# Tuning an antibody against a NUDIX protein

The target is a NUDIX domain-containing protein from a Nanoarchaeota archaeon: MNELVKMKELAGCRIEKDGKTLLLHRIKHNYWELPGGKIDLGETPIQAAIRETKEETGCDVKIIEELKPIIYEFLGKTVKSHQFKARIINGEPRVTEPDVFDDIKYVDIKKEKDIAPNLKVKIK

The starting binder is an antibody Fv: VH: EVQLVESGGGLVQPDGSLRLSCAVSGYPNINEMDLNWIRQTPGKGLEWVASVYSDDRKYYNPSVKGRITISRDGSKNTFYLQMNSLRAEDTAVYYCAKTPDDILLNFFDVWGQGTLVTVSS VL: DIQLTQSPSSLSASVGDRVTITCRASKSVFDPFNDGLNWYQQKPGRAPKLLIYAADNLYSGVPSRFSGSGSGTHFTLTISSLQPEDFATYYCQQDYSAPDTFGQGTKVEIK

Predicted complex (target, then binder):
């Protein structure tokens, strides 16, 4: 086994309002996902979650709680998704990258079938 | 195996209209299929034109938006590209192409042979 | 739009040579689950044929002499030992954002 298996590490914010979660609709996959993205060299997962949320929604956020990361495998690579509960402390959510996302809204994750694999809720 | 066959190309005058067809075989239900149109101008590269997704969401290249419509007819296993107000720069070979059924993959895995559209004065 | 620039625009090589073609994206094509960069081969009068998808995945039925590498904005297609049937034009394509875009192509000629 190659111990240099490539891993993608992602970090995103779970921002909730009235039981719904702020999500962006990704055009190319036709699904809803958390604000978030790649953890850059030298960033912590928290720093990346805050930066990516600002870049994608225009909002400043404060982290409330770290959630259990979700691990997903695709094309022989591991995708580790760090998730953080957060709240908006400045700005109004908007689409900032319209080539990539074509909608943003608070979505009821339990009812929406078209959500990203790394966002699926496990029910115990 | 999935096969795509384009038809409906030909010579057309400026400001004319043309409807291209993409006949699909070997796919269970084209109402659940994504379909893309890509064109290639002589001596130039490839350009994505339009897509229709299985949920009927449609996207168009800004260069052709407002002049084209992509659609499907499940009863005929055929997708269409309706092109209006044609211009000389629309002269190209038009391909239809499929993406994989996996929503995380968006490469073009099956292509038709292409149909030539020539817009001349 | 994400612009893709290939280098070189054309090359001549002998059978058995190692050939490398690069593709640069004007913006990162880093997708959460894959890099949205694909490679196609096109011969005259034919439709493009997929070789490599998601930067470095060999498509089914493609000879193993073809390989892809890169991430973000810099990508490479390599043919480890050029064969006579590899005379063609090669295109990179990004599927990360709308519109999809293609590189301008690299024509590979056999000496």
């Amino acid at each position: 086994m190659n111990e240099l298996v490539k891993m993608k590490e992602l970090a995103g914010c779970r921002i909730e309002k009235d039981g719904k979660t702020l999500l962006l609709h990704r055009i190319k996959h036709n699904y809803w996902e958390l604000p978030g993205g790649k953890i850059d060299l030298g960033e912590t997962p928290i720093q990346a979650a805050i930066r990516e949320t600002k870049e994608e929604t225009g909002c400043d956020v404060k982290i409330i709680e770290e959630l259990k990361p979700i691990i997903y495998e695709f094309l022989g690579k591991t995708v580790k998704s760090h998730q953080f509960k957060a709240r908006i402390i400045n700005g109004e959510p908007r689409v900032t990258e319209p080539d990539v996302f074509d909608d943003i809204k608070y979505v009821d994750i339990k009812k929406e079938k078209d959500i990203a694999p790394n966002l699926k809720v496990k029910i115990k | 195996e999935v096969q795509l066959v384009e038809s409906g190309g030909g010579l057309v005058q400026p400001d004319g209209s043309l409807r291209l067809s993409c006949a699909v075989s070997g796919y269970p239900n084209i109402n659940e299929m994504d379909l893309n149109w890509i064109r290639q101008t002589p001596g130039k590269g490839l350009e994505w034109v339009a897509s229709v997704y299985s949920d009927d969401r449609k996207y168009y290249n800004p260069s052709v938006k407002g002049r084209i419509t992509i659609s499907r007819d499940g009863s005929k296993n055929t997708f269409y590209l309706q092109m209006n107000s044609l211009r000389a720069e629309d002269t190209a070979v038009y391909y239809c192409a499929k993406t994989p059924d996996d929503i995380l993959l968006n490469f073009f895995d099956v292509w038709g042979q292409g149909t030539l559209v020539t817009v001349s004065s | 739009d994400i612009q893709l620039t290939q280098s070189p625009s054309s090359l001549s090589a002998s059978v058995g040579d190692r050939v490398t073609i690069t593709c640069r994206a004007s913006k990162s094509v880093f997708d959460p689950f894959n890099d949205g960069l694909n490679w196609y081969q096109q011969k005259p009068g034919r439709a493009p044929k997929l070789l490599i998808y998601a930067a470095d995945n060999l498509y089914s039925g493609v000879p193993s002499r073809f390989s892809g590498s890169g991430s973000g904005t810099h990508f490479t297609l390599t043919i480890s030992s050029l064969q006579p049937e590899d005379f063609a034009t090669y295109y990179c394509q990004q599927d990360y954002s709308a519109p999809d875009t293609f590189g301008q192509g690299t024509k590979v000629e056999i000496k």

The site includes a largely polar stretch from H25 to Y31, a hydrophobic patch around Y72, F74, L75 and P117, the lysines K8 and K38, and the acidic D99 and D102. Target residues have no prefix, while antibody residues carry H: or L: for heavy or light and are numbered sequentially along each chain.

All structures and effects come from computation, with nothing measured by experiment. Each candidate is compared with the parent, the best design so far.

## 1. What comes of D to Q at H:55, I to L at H:103 and N to W at L:57?

In the parent, H:D55 hydrogen-bonds to N30, H:I103 touches Y31 and bonds to H29 through its backbone, and L:N57 rests against L75. The candidate ranks far worse. No reliable binding pose emerges, so contacts cannot identify the cause.

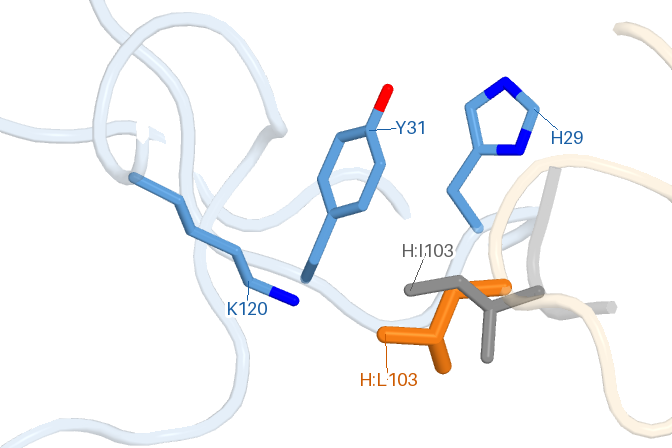
I to L at H:103 near H29 and Y31, with the old side chain gray, the new one orange and the target blue. Each close-up shows one of several predicted models, with close polar atoms joined by dashes; a bond that most other predictions lack is treated as absent in the text.

## 2. How about Y to F at H:59, L to R at H:104 and D to L at L:100?

H:Y59 touches I27 and hydrogen-bonds to D102, H:L104 nestles among H29, Y31, F74 and P117, and L:D100 forms a salt bridge with K28. By the score, this combination is far inferior. It cannot be placed with confidence. Burying arginine among hydrophobic residues may be costly, as may removing two polar partners.

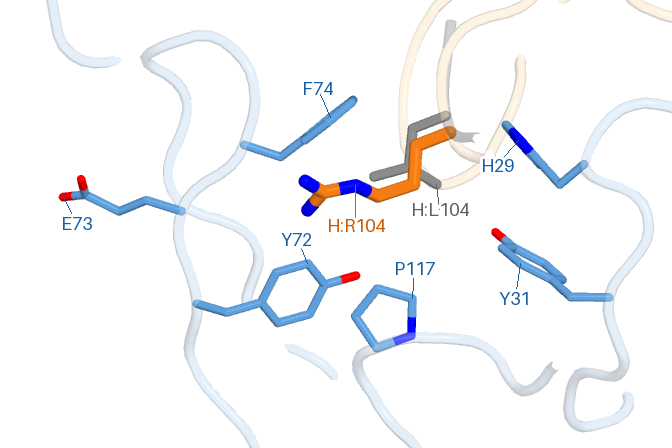
L to R at H:104, with Y31, F74 and P117.

## 3. What do F to W at L:30 and N to A at L:34 do?

L:F30 lies against K8, L10 and K38, while the backbone of L:N34 bonds to K8. The pair is predicted to strengthen binding greatly, and this candidate becomes the parent.

L:W30 keeps K8 and K38, and L:A34 only grazes K8, F74 and L75. A broader ring may suit the long lysine side chains, but the contacts hardly explain so large a gain, and neither mutation is tested alone.

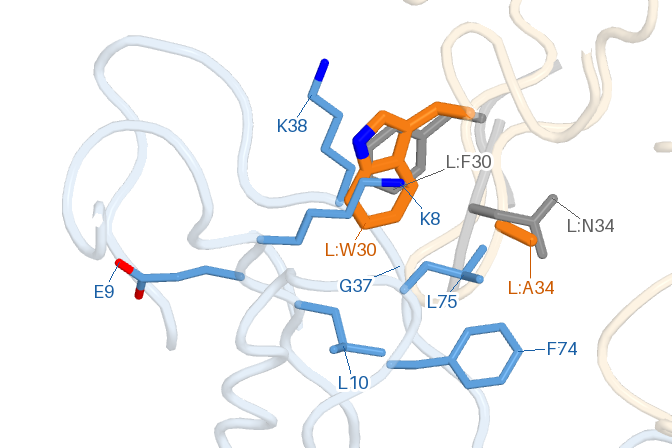
F to W at L:30 and N to A at L:34, with K8, K38 and F74.

## 4. What follows from W to V at L:30 and D to Y at L:100?

L:W30 covers K8 and K38, and L:D100 pairs with K28. The result ranks much worse. Valine reaches only K38, tyrosine merely brushes I27 and K28, and H:N106 loses its hydrogen bonds. A new salt bridge from L:D31 to K28 apparently cannot compensate.

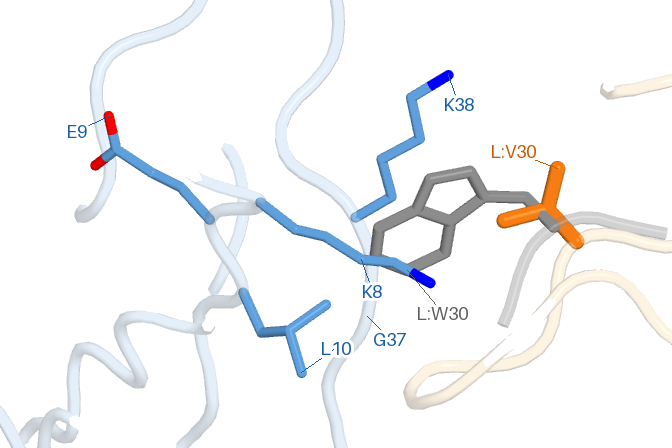
W to V at L:30, with K8, L10 and K38.

## 5. How do Y to R at L:96 and S to Y at L:97 fare?

L:Y96 touches V100, and L:S97 touches D99. The ranking hardly moves, so the parent stays. L:Y97 takes over V100, L:R96 approaches the similarly charged R26, and L:K27 pairs with D99. Gains and losses may cancel.

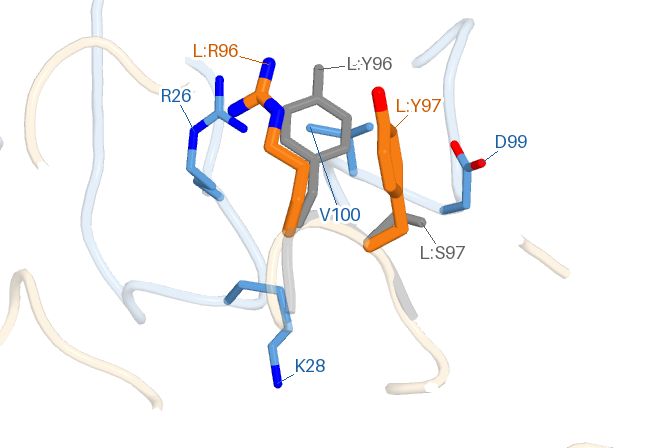
Y to R at L:96 and S to Y at L:97, with R26, D99 and V100.

## 6. What about R to L at H:57 and D to W at L:35?

H:R57 leans on H25 and hydrogen-bonds to it, while L:D35 pairs with K8. These mutations are predicted to weaken binding sharply. Both replacements make only glancing contact, suggesting that hydrophobic bulk substitutes poorly for at least one of these polar interactions.

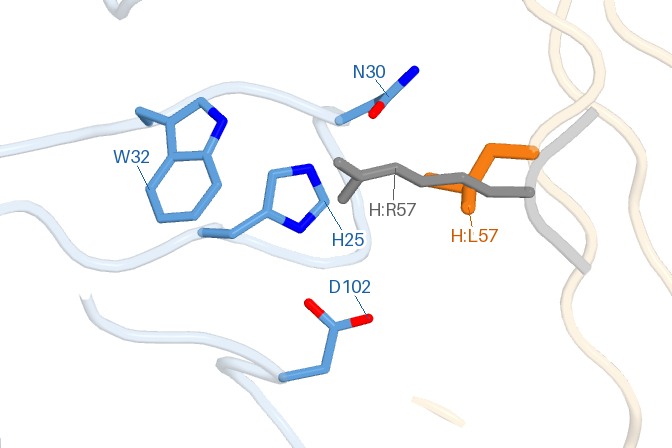
R to L at H:57, with H25, N30 and D102.

## 7. What does F to M at L:33 change?

L:F33 sits among Y72, F74, V79, P117 and N118. Methionine is inferior by the score. It lets go of V79 and N118, and the backbone bond from H:I103 to H29 disappears. A flat, rigid ring probably fills this pocket better than a flexible chain.

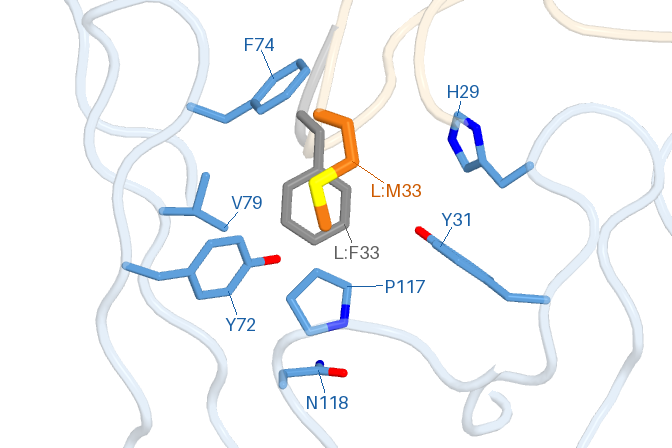
F to M at L:33, with Y72, F74, V79 and N118.

## 8. Where do R to K at H:57, F to W at L:33 and A to S at L:34 lead?

H:R57 bonds to H25, L:F33 fills the pocket, and L:A34 skims the surface. The candidate ranks about level with the parent, which is retained. H:K57 touches H25 without the bond, and L:S34 remains peripheral. L:W33 keeps the pocket contacts, reaches H29 and hydrogen-bonds to Y31, so another aromatic seems acceptable here.

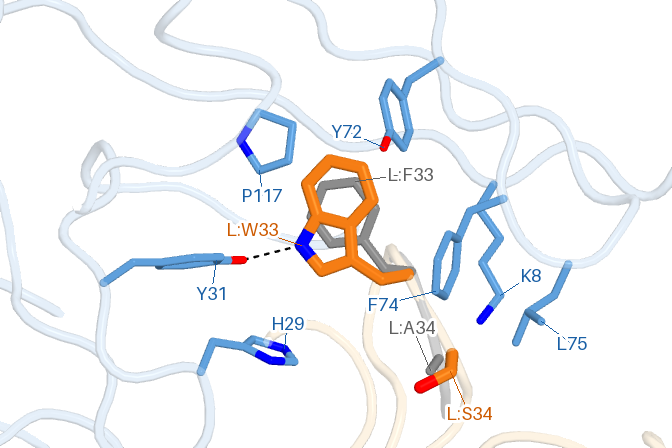
F to W at L:33 and A to S at L:34, with H29, Y31 and F74.

## 9. What happens with I to T at H:103 and N to D at H:106?

H:I103 contacts H29 and Y31, while H:N106 hydrogen-bonds to H29 and the K28 backbone. Predicted binding is essentially unchanged, and neither mutation is kept. H:T103 leaves Y31 but preserves the backbone bond to H29, and H:D106 still engages K28 and H29. Those surviving interactions may be enough.

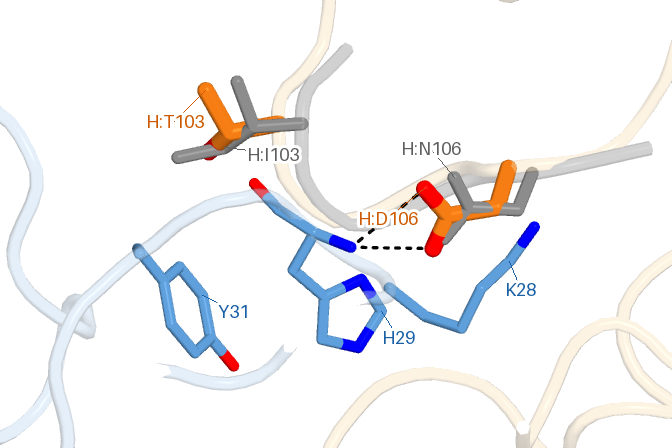
I to T at H:103 and N to D at H:106, with K28, H29 and Y31.

## 10. How do Y to F at H:59, L to S at H:105 and P to H at L:32 play out?

H:Y59 contacts I27 and D102, H:L105 meets F74, and L:P32 rests on L10. This candidate ranks far worse. Its pose is too uncertain to interpret. Like candidate 2, it lacks the hydroxyl that bonds to D102, though the accompanying mutations could explain either result.

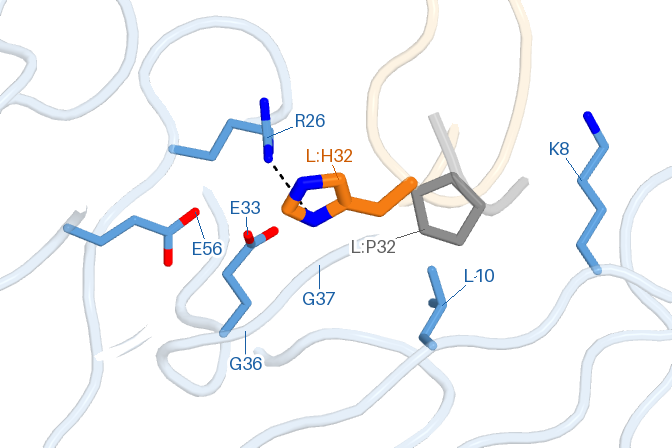
P to H at L:32, with K8, L10 and R26.

## 11. What is the effect of A to G at L:54?

L:A54 just brushes L75. By the score the two designs are roughly equal, and the parent stands. Glycine makes no lasting target contact, so the lost methyl group probably contributes little.

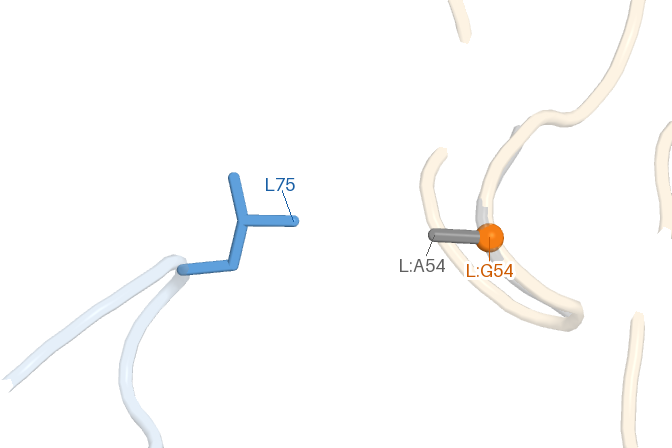
A to G at L:54, with L75.

## 12. How about Y to W at H:53, F to L at L:33 and A to V at L:34?

H:Y53 touches N30 and bonds to the I27 backbone, L:F33 occupies the pocket, and L:A34 grazes K8, F74 and L75. The trio ranks worse. H:W53 preserves both contacts and L:V34 settles against F74 and L75, but L:L33 trades V79 and N118 for H29 and Y31. The resemblance to methionine makes the missing ring a likely cause.

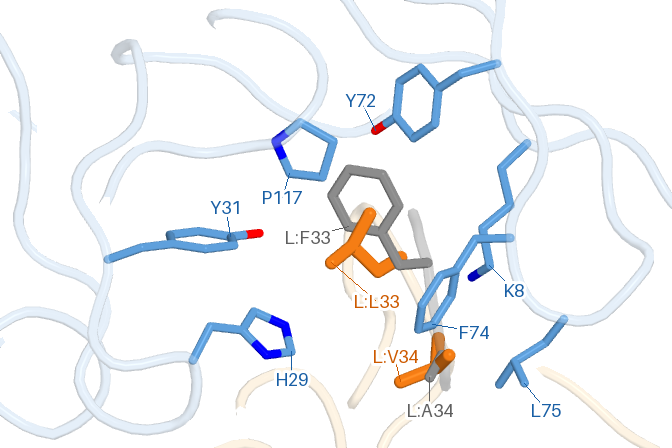
F to L at L:33 and A to V at L:34, with Y72, F74 and L75.

## 13. What comes of N to W at H:106, W to D at L:30 and D to Q at L:100?

H:N106 bonds to K28 and H29, L:W30 covers K8 and K38, and L:D100 pairs with K28. The mutations are predicted to weaken binding. H:W106 touches K28 without hydrogen bonds, L:Q100 disengages, and L:D30 swaps packing for a salt bridge to K38. The new charge pairing seems insufficient to offset the losses.

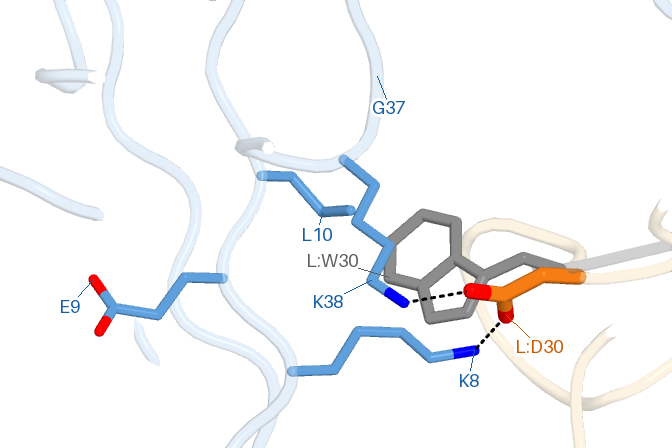
W to D at L:30, with K8 and K38.

## 14. What do D to G at H:55, I to P at H:103 and A to P at L:98 do?

H:D55 bonds to N30 but lies near the negative D114. H:I103 contacts H29 and Y31, and L:A98 touches I27 and shares a backbone bond with D99. Superior by the score, this candidate becomes the parent.

H:G55 leaves the target, H:P103 keeps the backbone bond to H29, and L:P98 retains I27. The backbones of H:S54 and L:A34 now bond to N30 and K28 respectively, and L:D95 replaces L:D100 as the salt bridge partner of K28. Less repulsion and stiffer loops could both contribute.

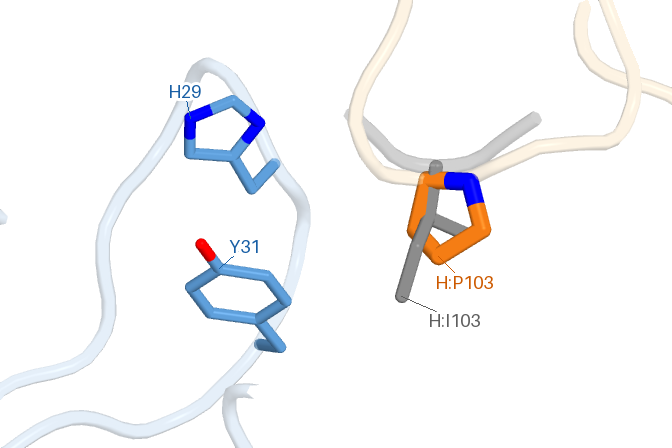
I to P at H:103, with H29 and Y31.

## 15. How do L to F at H:105 and D to N at L:31 fare?

H:L105 touches F74, while L:D31 bonds to H29 and, through its backbone, to K8. The pair ranks worse than the new parent. H:F105 adds L75, but L:N31 loses H29, and the bonds from H:S54 to N30 and H:R57 to H25 vanish. These polar losses plausibly outweigh the extra packing.

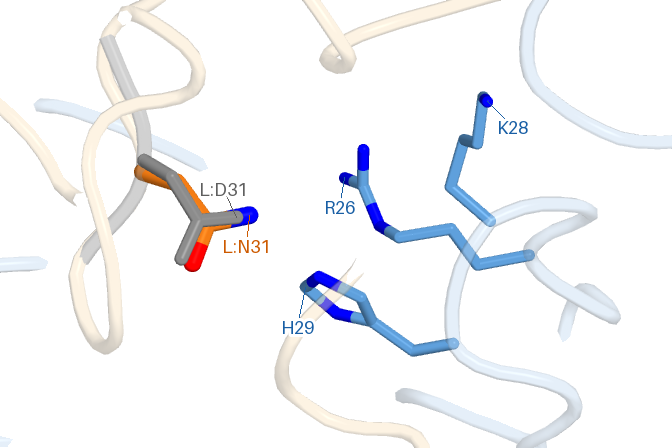
D to N at L:31, with R26, K28 and H29.

## 16. What does D to G at L:100 change?

In this parent, L:D100 has no persistent target contact. The mutation is predicted to strengthen binding and is kept. Glycine makes no contact either, but H:Y53 gains I27 and H:S54 adds a side-chain bond to N30. The benefit looks indirect, perhaps a loop adjustment allowed now that L:D95 holds K28.

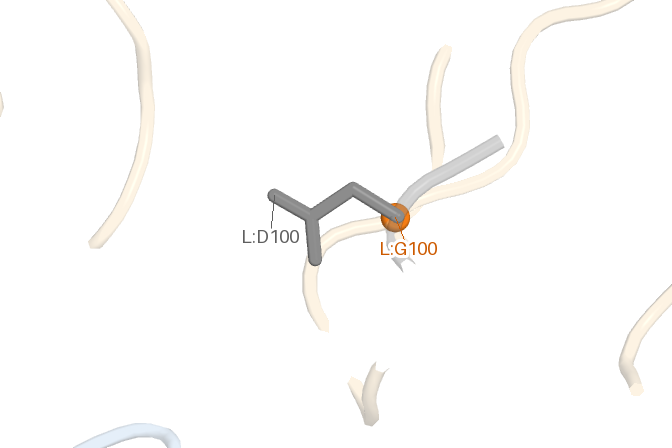
D to G at L:100 in close-up.

## What does this target want?

Candidate 16 is the best overall, ranking far better than the start with a confidently predicted interface. It carries H:G55, H:P103, L:W30, L:A34, L:P98 and L:G100: VH: EVQLVESGGGLVQPDGSLRLSCAVSGYPNINEMDLNWIRQTPGKGLEWVASVYSGDRKYYNPSVKGRITISRDGSKNTFYLQMNSLRAEDTAVYYCAKTPDDPLLNFFDVWGQGTLVTVSS VL: DIQLTQSPSSLSASVGDRVTITCRASKSVWDPFADGLNWYQQKPGRAPKLLIYAADNLYSGVPSRFSGSGSGTHFTLTISSLQPEDFATYYCQQDYSPPGTFGQGTKVEIK

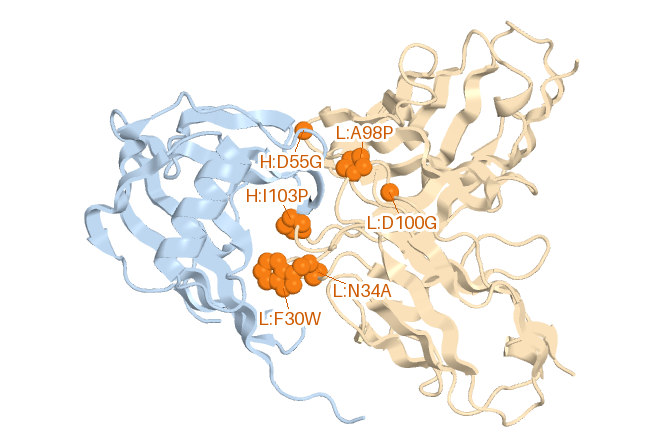
The final complex, with the target pale blue, the binder pale orange and the mutated side chains as orange spheres.

The predictions favor an aromatic ring at L:33 in the pocket around Y72, F74 and P117, with leucines at H:104 and H:105 also covering F74. They favor tryptophan at L:30 against K8 and K38, together with a small residue at L:34.

Around this core, the preferred designs match polar partners: H:R57 with H25, H:Y59 with D102, L:D31 with H29, L:D35 with K8, and an aspartate with K28. Glycine at H:55 and prolines at H:103 and L:98 are favored as a group, as is glycine at L:100 once K28 has another partner.

The predictions argue against a nonaromatic residue at L:33. Less firmly, since those mutations come in combinations, they also discourage charge in the hydrophobic patch, an acid near D114, and hydrophobic replacements for engaged polar residues.